# Fitting a nanobody to a Thermococcus nucleotidyl transferase domain

The surface this nanobody covers has three parts: a helix bearing arginines and aromatic rings, strands with a cluster of aspartates, and a hydrophobic patch of leucine, valine and tyrosine. It belongs to a polymerase nucleotidyl transferase domain-containing protein from Thermococcus barophilus.

Target sequence: MLEEVKRIILEESSKLGITVENVILFGSRARGNYRKDSDWDILIIVKEPLSRTEYRELWRRIYEKVELPADILIVSKKDFEKLKGLKGYVYYYASKEGVKI

Starting nanobody, 125 residues: QVQLQESGGGLVQAGGSLRLSCAASGGTSSNYDMGWFRQAPGKEREFVAASDWDGGSTYYADSVRGRFTISRDNAKNTVYLEMNSLKPEDTAVYYCAARLPGSFRVSRERYYVFWGQGTQVTVSS

Predicted starting complex, target first:
């Protein structure tokens, strides 16, 4: 299930010339305290900042092909490093509890 | 890094209307999902409304649905909250906030990493 999601992410990113640094599962599924109907919180860390067009197109391609209820965030490596120190915000929690997939 | 500045708060009688503005600088508001949150004295900050970065979808808390309208003016790099039929329980500091796009969970406060300073709205009975 997660292997297929990662495959789709890497494949669609490559088609758009977007380099993925990491794919991270976070949230209740990473903590192990999820409900059956909980979303899969997934963070995609990309090497370079994306343009609006790149964000839209990558997002569209991933959501069209992913079959599980995924909530996907995309952030550049630089922004992630800057924002992960902000306690109380999503990037902090992804950095603390996230699992590479 | 985007900076957000709210305006348009004030004192208004119950049943009245008010329009809040959120001007973005240091970035383009159309690159972000934009949201409004509010915090009444002694209460937790709560979600009010959000607008998708592409302008295709808007979202509202149940307590404001049908009374409040979020909109964007990309030419002015500004997001608005039009508040109609105001009630005393709408009294709060209203915050504009921005997050990177890509999440269904528009009401989750911790996804918004850029925040304005807030503007006070007071609704008298």
């Amino acid at each position: 299930m997660l292997e297929e999601v990662k495959r789709i992410i890497l494949e669609e990113s490559s088609k758009l010339g977007i380099t993925v640094e990491n794919v991270i599962l976070f949230g209740s599924r990473a903590r192990g305290n999820y409900r059956k109907d909980s979303d899969w919180d997934i963070l995609i860390i990309v090497k370079e900042p994306l343009s609006r067009t790149e964000y839209r197109e990558l997002w569209r391609r991933i959501y069209e092909k992913v079959e599980l209820p995924a909530d996907i965030l995309i952030v550049s490596k630089k922004d992630f490093e800057k924002l992960k120190g902000l306690k109380g915000y999503v990037y902090y929690y992804a950095s603390k509890e996230g699992v590479k997939i | 890094q985007v900076q957000l500045q709210e305006s348009g708060g004030g004192l208004v009688q119950a049943g009245g209307s008010l329009r809040l503005s959120c001007a973005a600088s240091g970035g383009t508001s159309s690159n972000y999902d934009m949201g409004w949150f509010r915090q009444a004295p002694g209460k937790e900050r709560e979600f009010v409304a959000a607008s998708d970065w592409d302008g295709g979808s808007t979202y509202y808390a149940d307590s404001v649905r049908g009374r409040f309208t979020i909109s964007r003016d990309n030419a002015k790099n500004t997001v608005y909250l039009e508040m109609n039929s105001l009630k005393p329980e709408d009294t709060a500091v209203y915050y504009c906030a921005a997050r990177l796009p890509g999440s269904f969970r528009v009401s989750r406060e911790r996804y918004y990493v850029f925040w304005g300073q807030g503007t006070q709205v007071t609704v008298s009975s």

All structures and binding effects here are computed by a model rather than measured. Numbering is sequential along each chain, with no antibody scheme applied.

At the start, the binder's CDR3 loop makes most of the contacts, helped by Trp53 in CDR2 and Trp115 in the framework. At each step, a script makes changes to the best design so far, called the parent.

## CDR3 across the strands and hydrophobic patch

Step 1 makes two CDR3 changes, p.Ser103Thr and p.Val113Ile. Ser103 hydrogen-bonds to the target's Asp71, while Val113 rests against the target's Leu83, Tyr89 and Tyr91. In the model, the variant behaves about like the parent, which is kept.

Thr103 bonds instead to the backbone of target Ile72 and leans on Leu73, while Ile113 keeps valine's partners. Salt bridging to target Asp41 passes from binder Arg108 to Arg110. Both changed sites seem able to take an extra carbon.

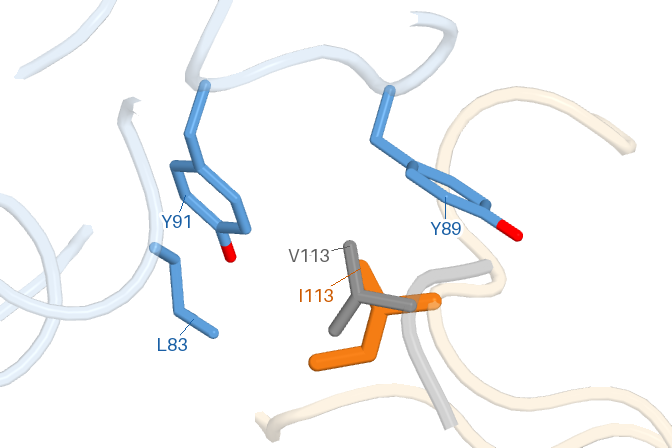
The p.Val113Ile change beside target Leu83, Tyr89 and Tyr91, with the old side chain gray, the new one orange and target residues blue. These views use one predicted model apiece and draw its polar contacts as dashes; the description keeps to bonds found in a majority of the models.

Step 2 pairs p.Tyr111Arg with p.Tyr112Ile in CDR3. Tyr111 lies against target Val90, and Tyr112 only grazes target Tyr89. Compared with the parent, predicted binding is judged far worse. The model cannot place the variant reliably, so its contacts are unknown. A charge beside Val90 may be costly, as may removing two rings that could support the loop.

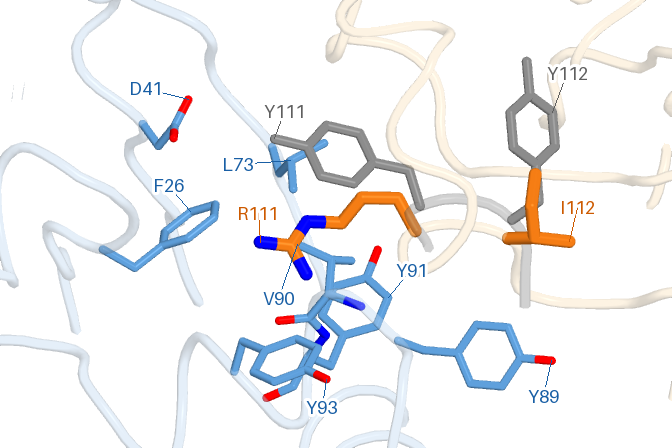
The p.Tyr111Arg and p.Tyr112Ile variant laid onto the parent's pose, near target Leu73, Tyr89 and Val90.

## Along the helix

Step 3 combines p.Trp53Asp in CDR2 with p.Pro101Gln in CDR3. Trp53 lies against the target's Arg52 and Arg56, and Pro101 brushes its Tyr55 and Ile74. If these changes are introduced, binding is expected to weaken, so the parent stays. No dependable pose emerges. Aspartate complements arginine's charge, but perhaps cannot replace tryptophan's broad surface, and losing proline may loosen CDR3.

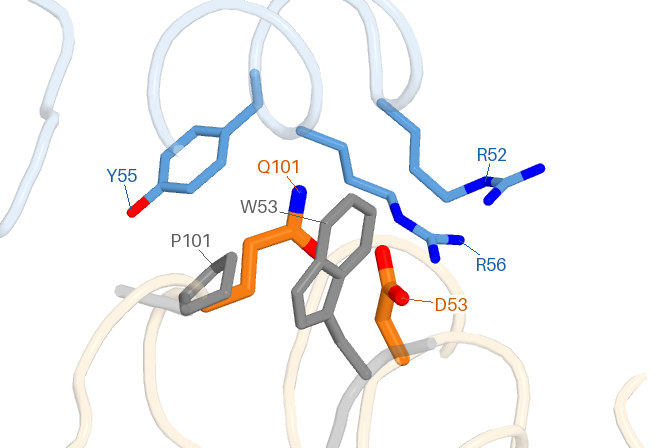
The p.Trp53Asp and p.Pro101Gln changes with target Arg52, Tyr55 and Arg56.

Step 4 tries p.Gly102Phe and p.Ser103Glu in CDR3. Gly102 lightly touches target Trp59, Ile72 and Leu73, and Ser103 has its hydrogen bond to target Asp71. The model suggests that the pair hinders recognition, and it is dropped. The variant's placement is uncertain. A ring may not fit where glycine sits, and glutamate could repel Asp71.

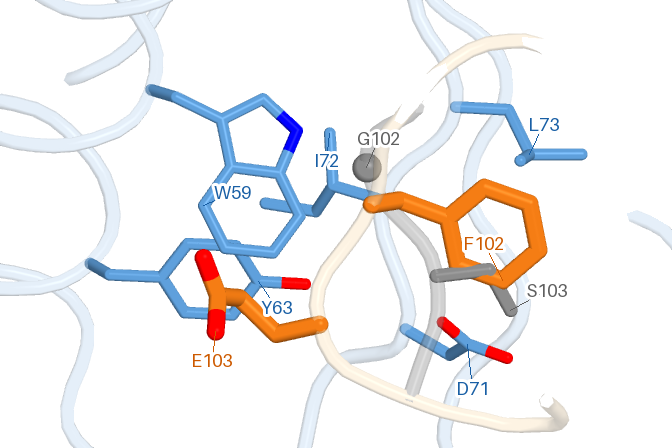
The p.Gly102Phe and p.Ser103Glu variant laid onto the parent's pose, near target Trp59, Asp71 and Leu73.

## From the helix to the hydrophobic patch

Step 5 brings p.Ser30Asn in CDR1 and p.Tyr111Ile in CDR3. Ser30 just reaches target Arg52, while Tyr111 sits against target Val90. With both introduced, predicted affinity rises sharply, and this variant becomes the parent.

The new side chains explain little: Asn30 only grazes Arg52, and Ile111 skims target Leu73 and Val90. Elsewhere, binder Asp33 gains a salt bridge to Arg52, binder Pro101 settles against that arginine, and binder Leu100 meets target Tyr91. Some contacts go, including the bond from binder Ser103 to target Asp71. The benefit may come from this wider adjustment, and neither change can claim it alone.

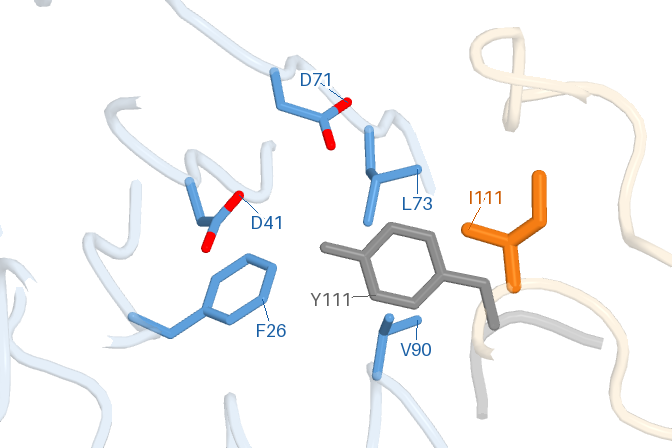
The p.Tyr111Ile change among target Phe26, Asp41, Asp71, Leu73 and Val90.

Step 6 makes p.Phe104Leu and p.Val113Thr in CDR3. Phe104 now lies against the target's Tyr55, Arg56 and Trp59, and Val113 against its Leu83, Tyr89 and Tyr91. The variant behaves as a severely compromised binder in the model and is discarded. It has no convincing pose. Leucine gives up a flat aromatic face and threonine puts a hydroxyl into a greasy site, so either could be responsible.

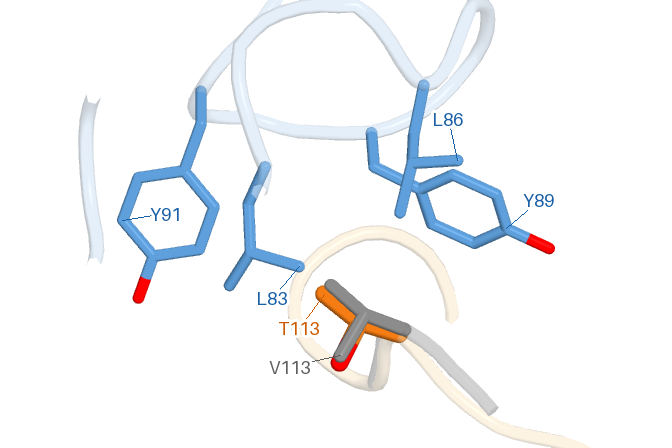
The p.Val113Thr change laid onto the parent's pose, with target Leu83, Leu86, Tyr89 and Tyr91.

## The charged contacts

Step 7 alters CDR2 with p.Asp52Tyr and p.Gly55Pro. The binder's Asp52 forms a salt bridge with target Arg56, while its Gly55 has no consistent partner. Set against the parent, modelled binding is judged worse, and neither change is kept.

Tyr52 finds no lasting contact, and Pro55 only brushes target Arg52. Binder Asp54 takes over the bridge to Arg56 and binder Trp53 gains packing on the helix. However, binder Asp33 loses its salt bridge and binder Leu100 leaves target Asp79 and Leu83. Those losses may outweigh the gains.

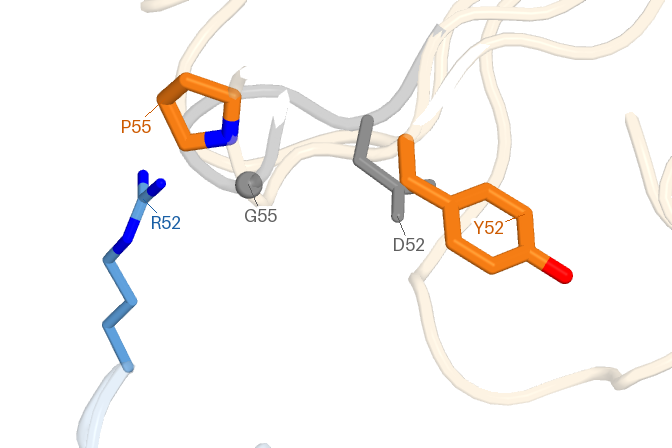
The p.Asp52Tyr and p.Gly55Pro changes near target Arg52, with the parent laid onto the variant's pose.

Step 8 combines p.Arg108Glu with p.Ile111Tyr, restoring the original CDR3 tyrosine. Arg108 forms a salt bridge with target Asp71, and Ile111 skims target Leu73 and Val90. If both are introduced, binding is predicted to improve, making this the new parent.

Tyr111 packs against Leu73 and Val90, while Glu108 has no regular target partner. The pose shifts: binder Trp53 and Pro101 engage target Tyr55, binder Asp54 replaces Asp52 in bridging to target Arg56, and binder Asp33 loses its bridge. The ring may fill its site better than isoleucine, though the charge reversal could also drive the shift.

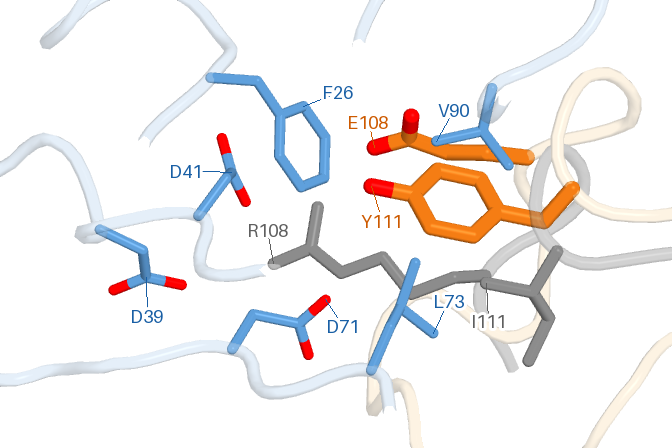
The p.Arg108Glu and p.Ile111Tyr changes with target Asp39, Asp41, Asp71, Leu73 and Val90.

## The CDR3 backbone and its flanks

Step 9 tries p.Pro101Asn and p.Glu109Lys. Pro101 rests on target Tyr55 and hydrogen-bonds to it through the backbone, while Glu109 hardly reaches target Tyr89. The model suggests that these changes greatly hinder recognition, so the parent stands. No trustworthy structure results. Proline may hold the backbone ready for that bond, although the added positive charge could matter too.

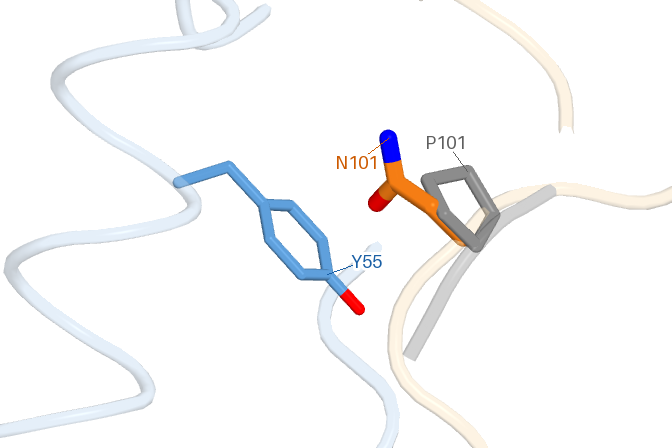
The p.Pro101Asn change beside target Tyr55.

Step 10 makes p.Gly102Gln and p.Tyr111Leu. The backbone of Gly102 hydrogen-bonds to target Trp59, and Tyr111 covers target Leu73 and Val90. With the pair introduced, computed affinity falls steeply, and it is set aside. The model settles on no clear pose. Since isoleucine at 111 was compatible with an earlier gain, crowding at 102 is a plausible cause, but leucine is not cleared.

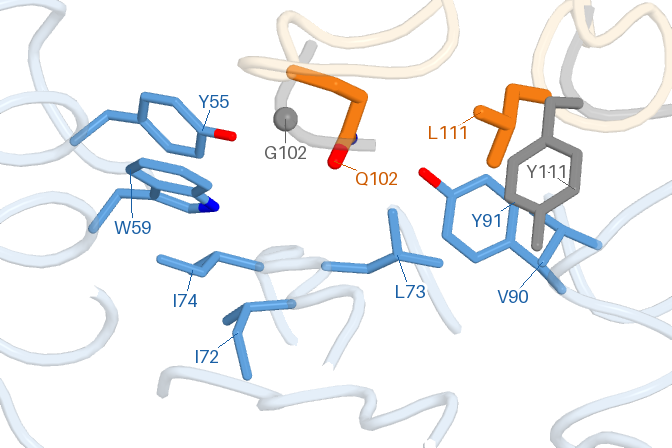
The p.Gly102Gln and p.Tyr111Leu changes with target Trp59, Ile72, Leu73 and Val90.

Step 11 introduces p.Tyr112His and p.Phe114Met. Tyr112 grazes target Tyr89, and Phe114 has no persistent contact with the target. In the prediction, the variant behaves as a far poorer binder, leaving the parent in place. Its docking is uncertain, and the old contacts do not explain the loss. These rings may help shape CDR3 from within the nanobody.

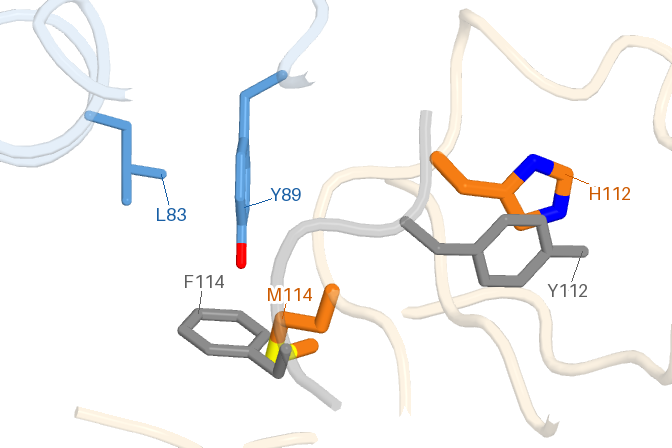
The p.Tyr112His and p.Phe114Met changes near target Leu83 and Tyr89.

Step 12 pairs p.Ser103Arg with p.Phe114Ile. In this parent Ser103 again bonds to target Asp71 and also touches Leu73, while Phe114 lacks a steady partner. Against the parent, predicted binding is judged much worse, and the variant is dropped. No reliable pose is found. Arginine's charge suits Asp71, but it may be too bulky here, or the loop may need the ring at 114.

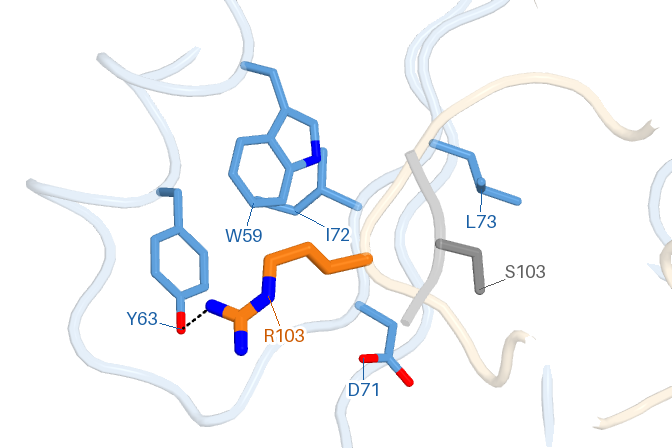
The p.Ser103Arg change among target Trp59, Tyr63, Asp71, Ile72 and Leu73.

## Around the target's Tyr55 and Arg56

Step 13 makes p.Asp54Glu in CDR2 and p.Leu100Ile in CDR3. Asp54 forms a salt bridge with target Arg56, and Leu100 leans on target Tyr91. If these changes are made, binding is expected to improve, and both are carried forward.

Glu54 keeps the bridge and also packs against Arg56. Ile100 rests on target Tyr55, and binder Phe114 now meets target Leu83. Glutamate's longer reach and isoleucine's different branching may each tighten the fit, but their shares cannot be separated.

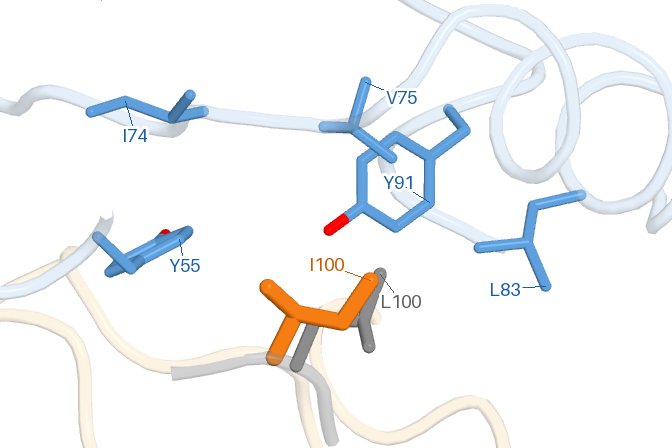
The p.Leu100Ile change with target Tyr55, Ile74, Val75, Leu83 and Tyr91.

Step 14 combines p.Asn30Val in CDR1 with the reversal p.Ile100Leu. Asn30 makes a backbone hydrogen bond to target Arg52, and Ile100 sits on target Tyr55. The model suggests that the pair strongly hinders recognition, so the parent is retained.

Val30 preserves the backbone bond, Leu100 moves to target Val75, and binder Phe114 loses target Leu83. These modest differences hardly explain so large a drop. Because leucine served in earlier parents, the loss of Asn30's polar side chain may contribute.

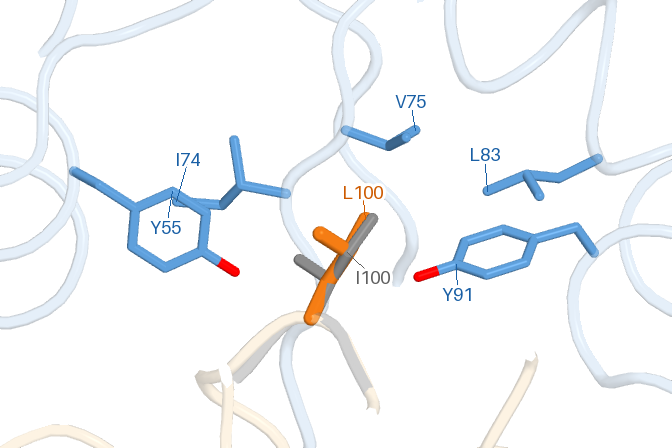
The p.Ile100Leu change among target Tyr55, Val75, Leu83 and Tyr91.

## The target's aromatic flanks

Step 15 tries p.Tyr111Phe and p.Tyr112Arg in CDR3. Tyr111 lies against target Leu73 and Val90, and Tyr112 brushes target Tyr89. With both introduced, predicted affinity falls a long way, and neither is kept. The variant cannot be placed with confidence. Arginine is the more drastic change and may unsettle the loop, though the missing hydroxyl at 111 could also count.

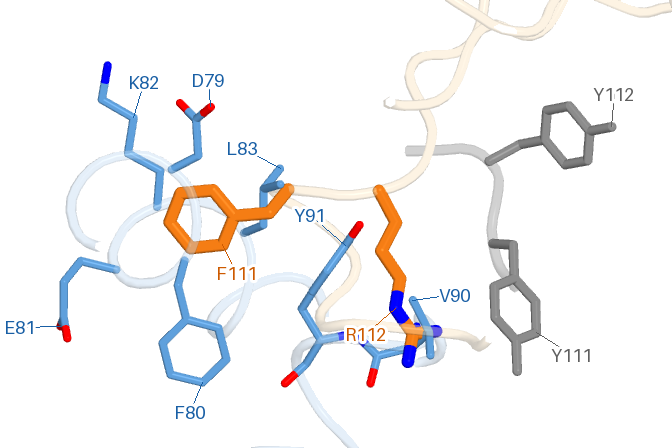
The p.Tyr111Phe and p.Tyr112Arg variant laid onto the parent's pose, near target Leu83, Val90 and Tyr91.

Step 16 introduces p.Ile100Asp and p.Arg110Gln in CDR3. Ile100 contacts target Tyr55, and Arg110 shares a backbone-to-backbone hydrogen bond with target Val90. The modelled variant behaves as a much weaker binder and is discarded.

Gln110 keeps that bond and touches target Tyr89, while Asp100 hydrogen-bonds to target Tyr91. But binder Arg105 loses its bridge to target Asp39, and binder Val113 leaves target Leu83 and Leu86. A charge in the largely nonpolar site at 100 probably costs more than its hydrogen bond repays, though Gln110 may share the blame.

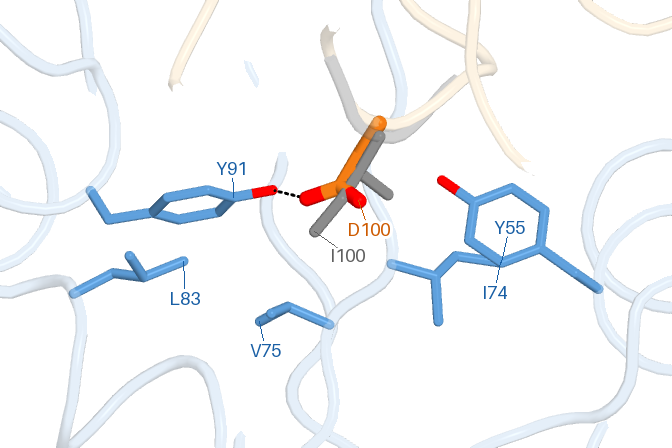
The p.Ile100Asp change with target Tyr55, Ile74, Val75, Leu83 and Tyr91.

Step 17 pairs p.Glu54Tyr in CDR2 with p.Phe104Ser in CDR3. Glu54 packs and forms a salt bridge with target Arg56. Phe104 nestles against target Trp59 and Tyr63, its backbone bonded to Asp71. Beside the parent, computed binding is judged far worse, so the parent holds. With no dependable pose, the likely cause is loss of the charge pair, the aromatic packing, or both.

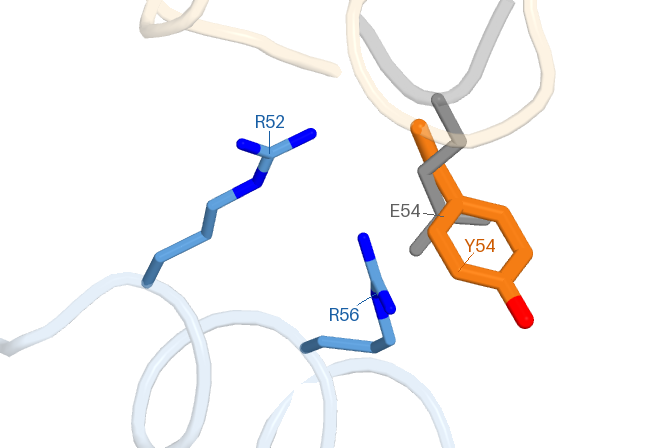
The p.Glu54Tyr change beside target Arg52 and Arg56.

## The whole interface

The best design comes from step 13 and is predicted to bind far better than the start, with a confidently modelled interface. It carries p.Ser30Asn, p.Asp54Glu, p.Leu100Ile and p.Arg108Glu.

Final sequence: QVQLQESGGGLVQAGGSLRLSCAASGGTSNNYDMGWFRQAPGKEREFVAASDWEGGSTYYADSVRGRFTISRDNAKNTVYLEMNSLKPEDTAVYYCAARIPGSFRVSEERYYVFWGQGTQVTVSS

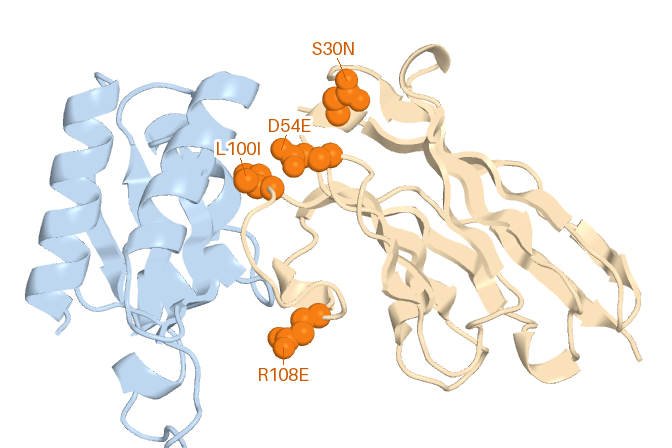
The whole final complex, with the target pale blue, the binder pale orange and side chains that differ from the start as orange spheres.

Along the target's helix, the predictions favor aromatic packing supported by an acid. Binder Trp53 covers target Arg52, Tyr55 and Arg56, binder Glu54 pairs with Arg56, and binder Phe104 meets target Trp59 and Tyr63. Nearby, they favor asparagine at binder position 30 and hydrophobic isoleucine at 100.

Through the middle, they favor a compact run of binder Pro101, Gly102 and a small hydroxyl side chain at 103, with Arg105 facing the target's Asp39, Asp41 and Asp71. Around the hydrophobic patch, the binder relies on its backbone at 110, Tyr111, a small branched nonpolar residue at 113, Phe114 and Trp115. Its Arg105 and Trp115 are never varied, so their case rests on contacts alone.

Because the changes come in pairs, cautions about single binder positions are tentative. The predictions argue against bulk at 102, charge at 100 or 103, polarity at 113, and removing Pro101 or the rings at 53 and 104. They also favor keeping Tyr112 and Phe114, which may support CDR3 even when they scarcely touch the target.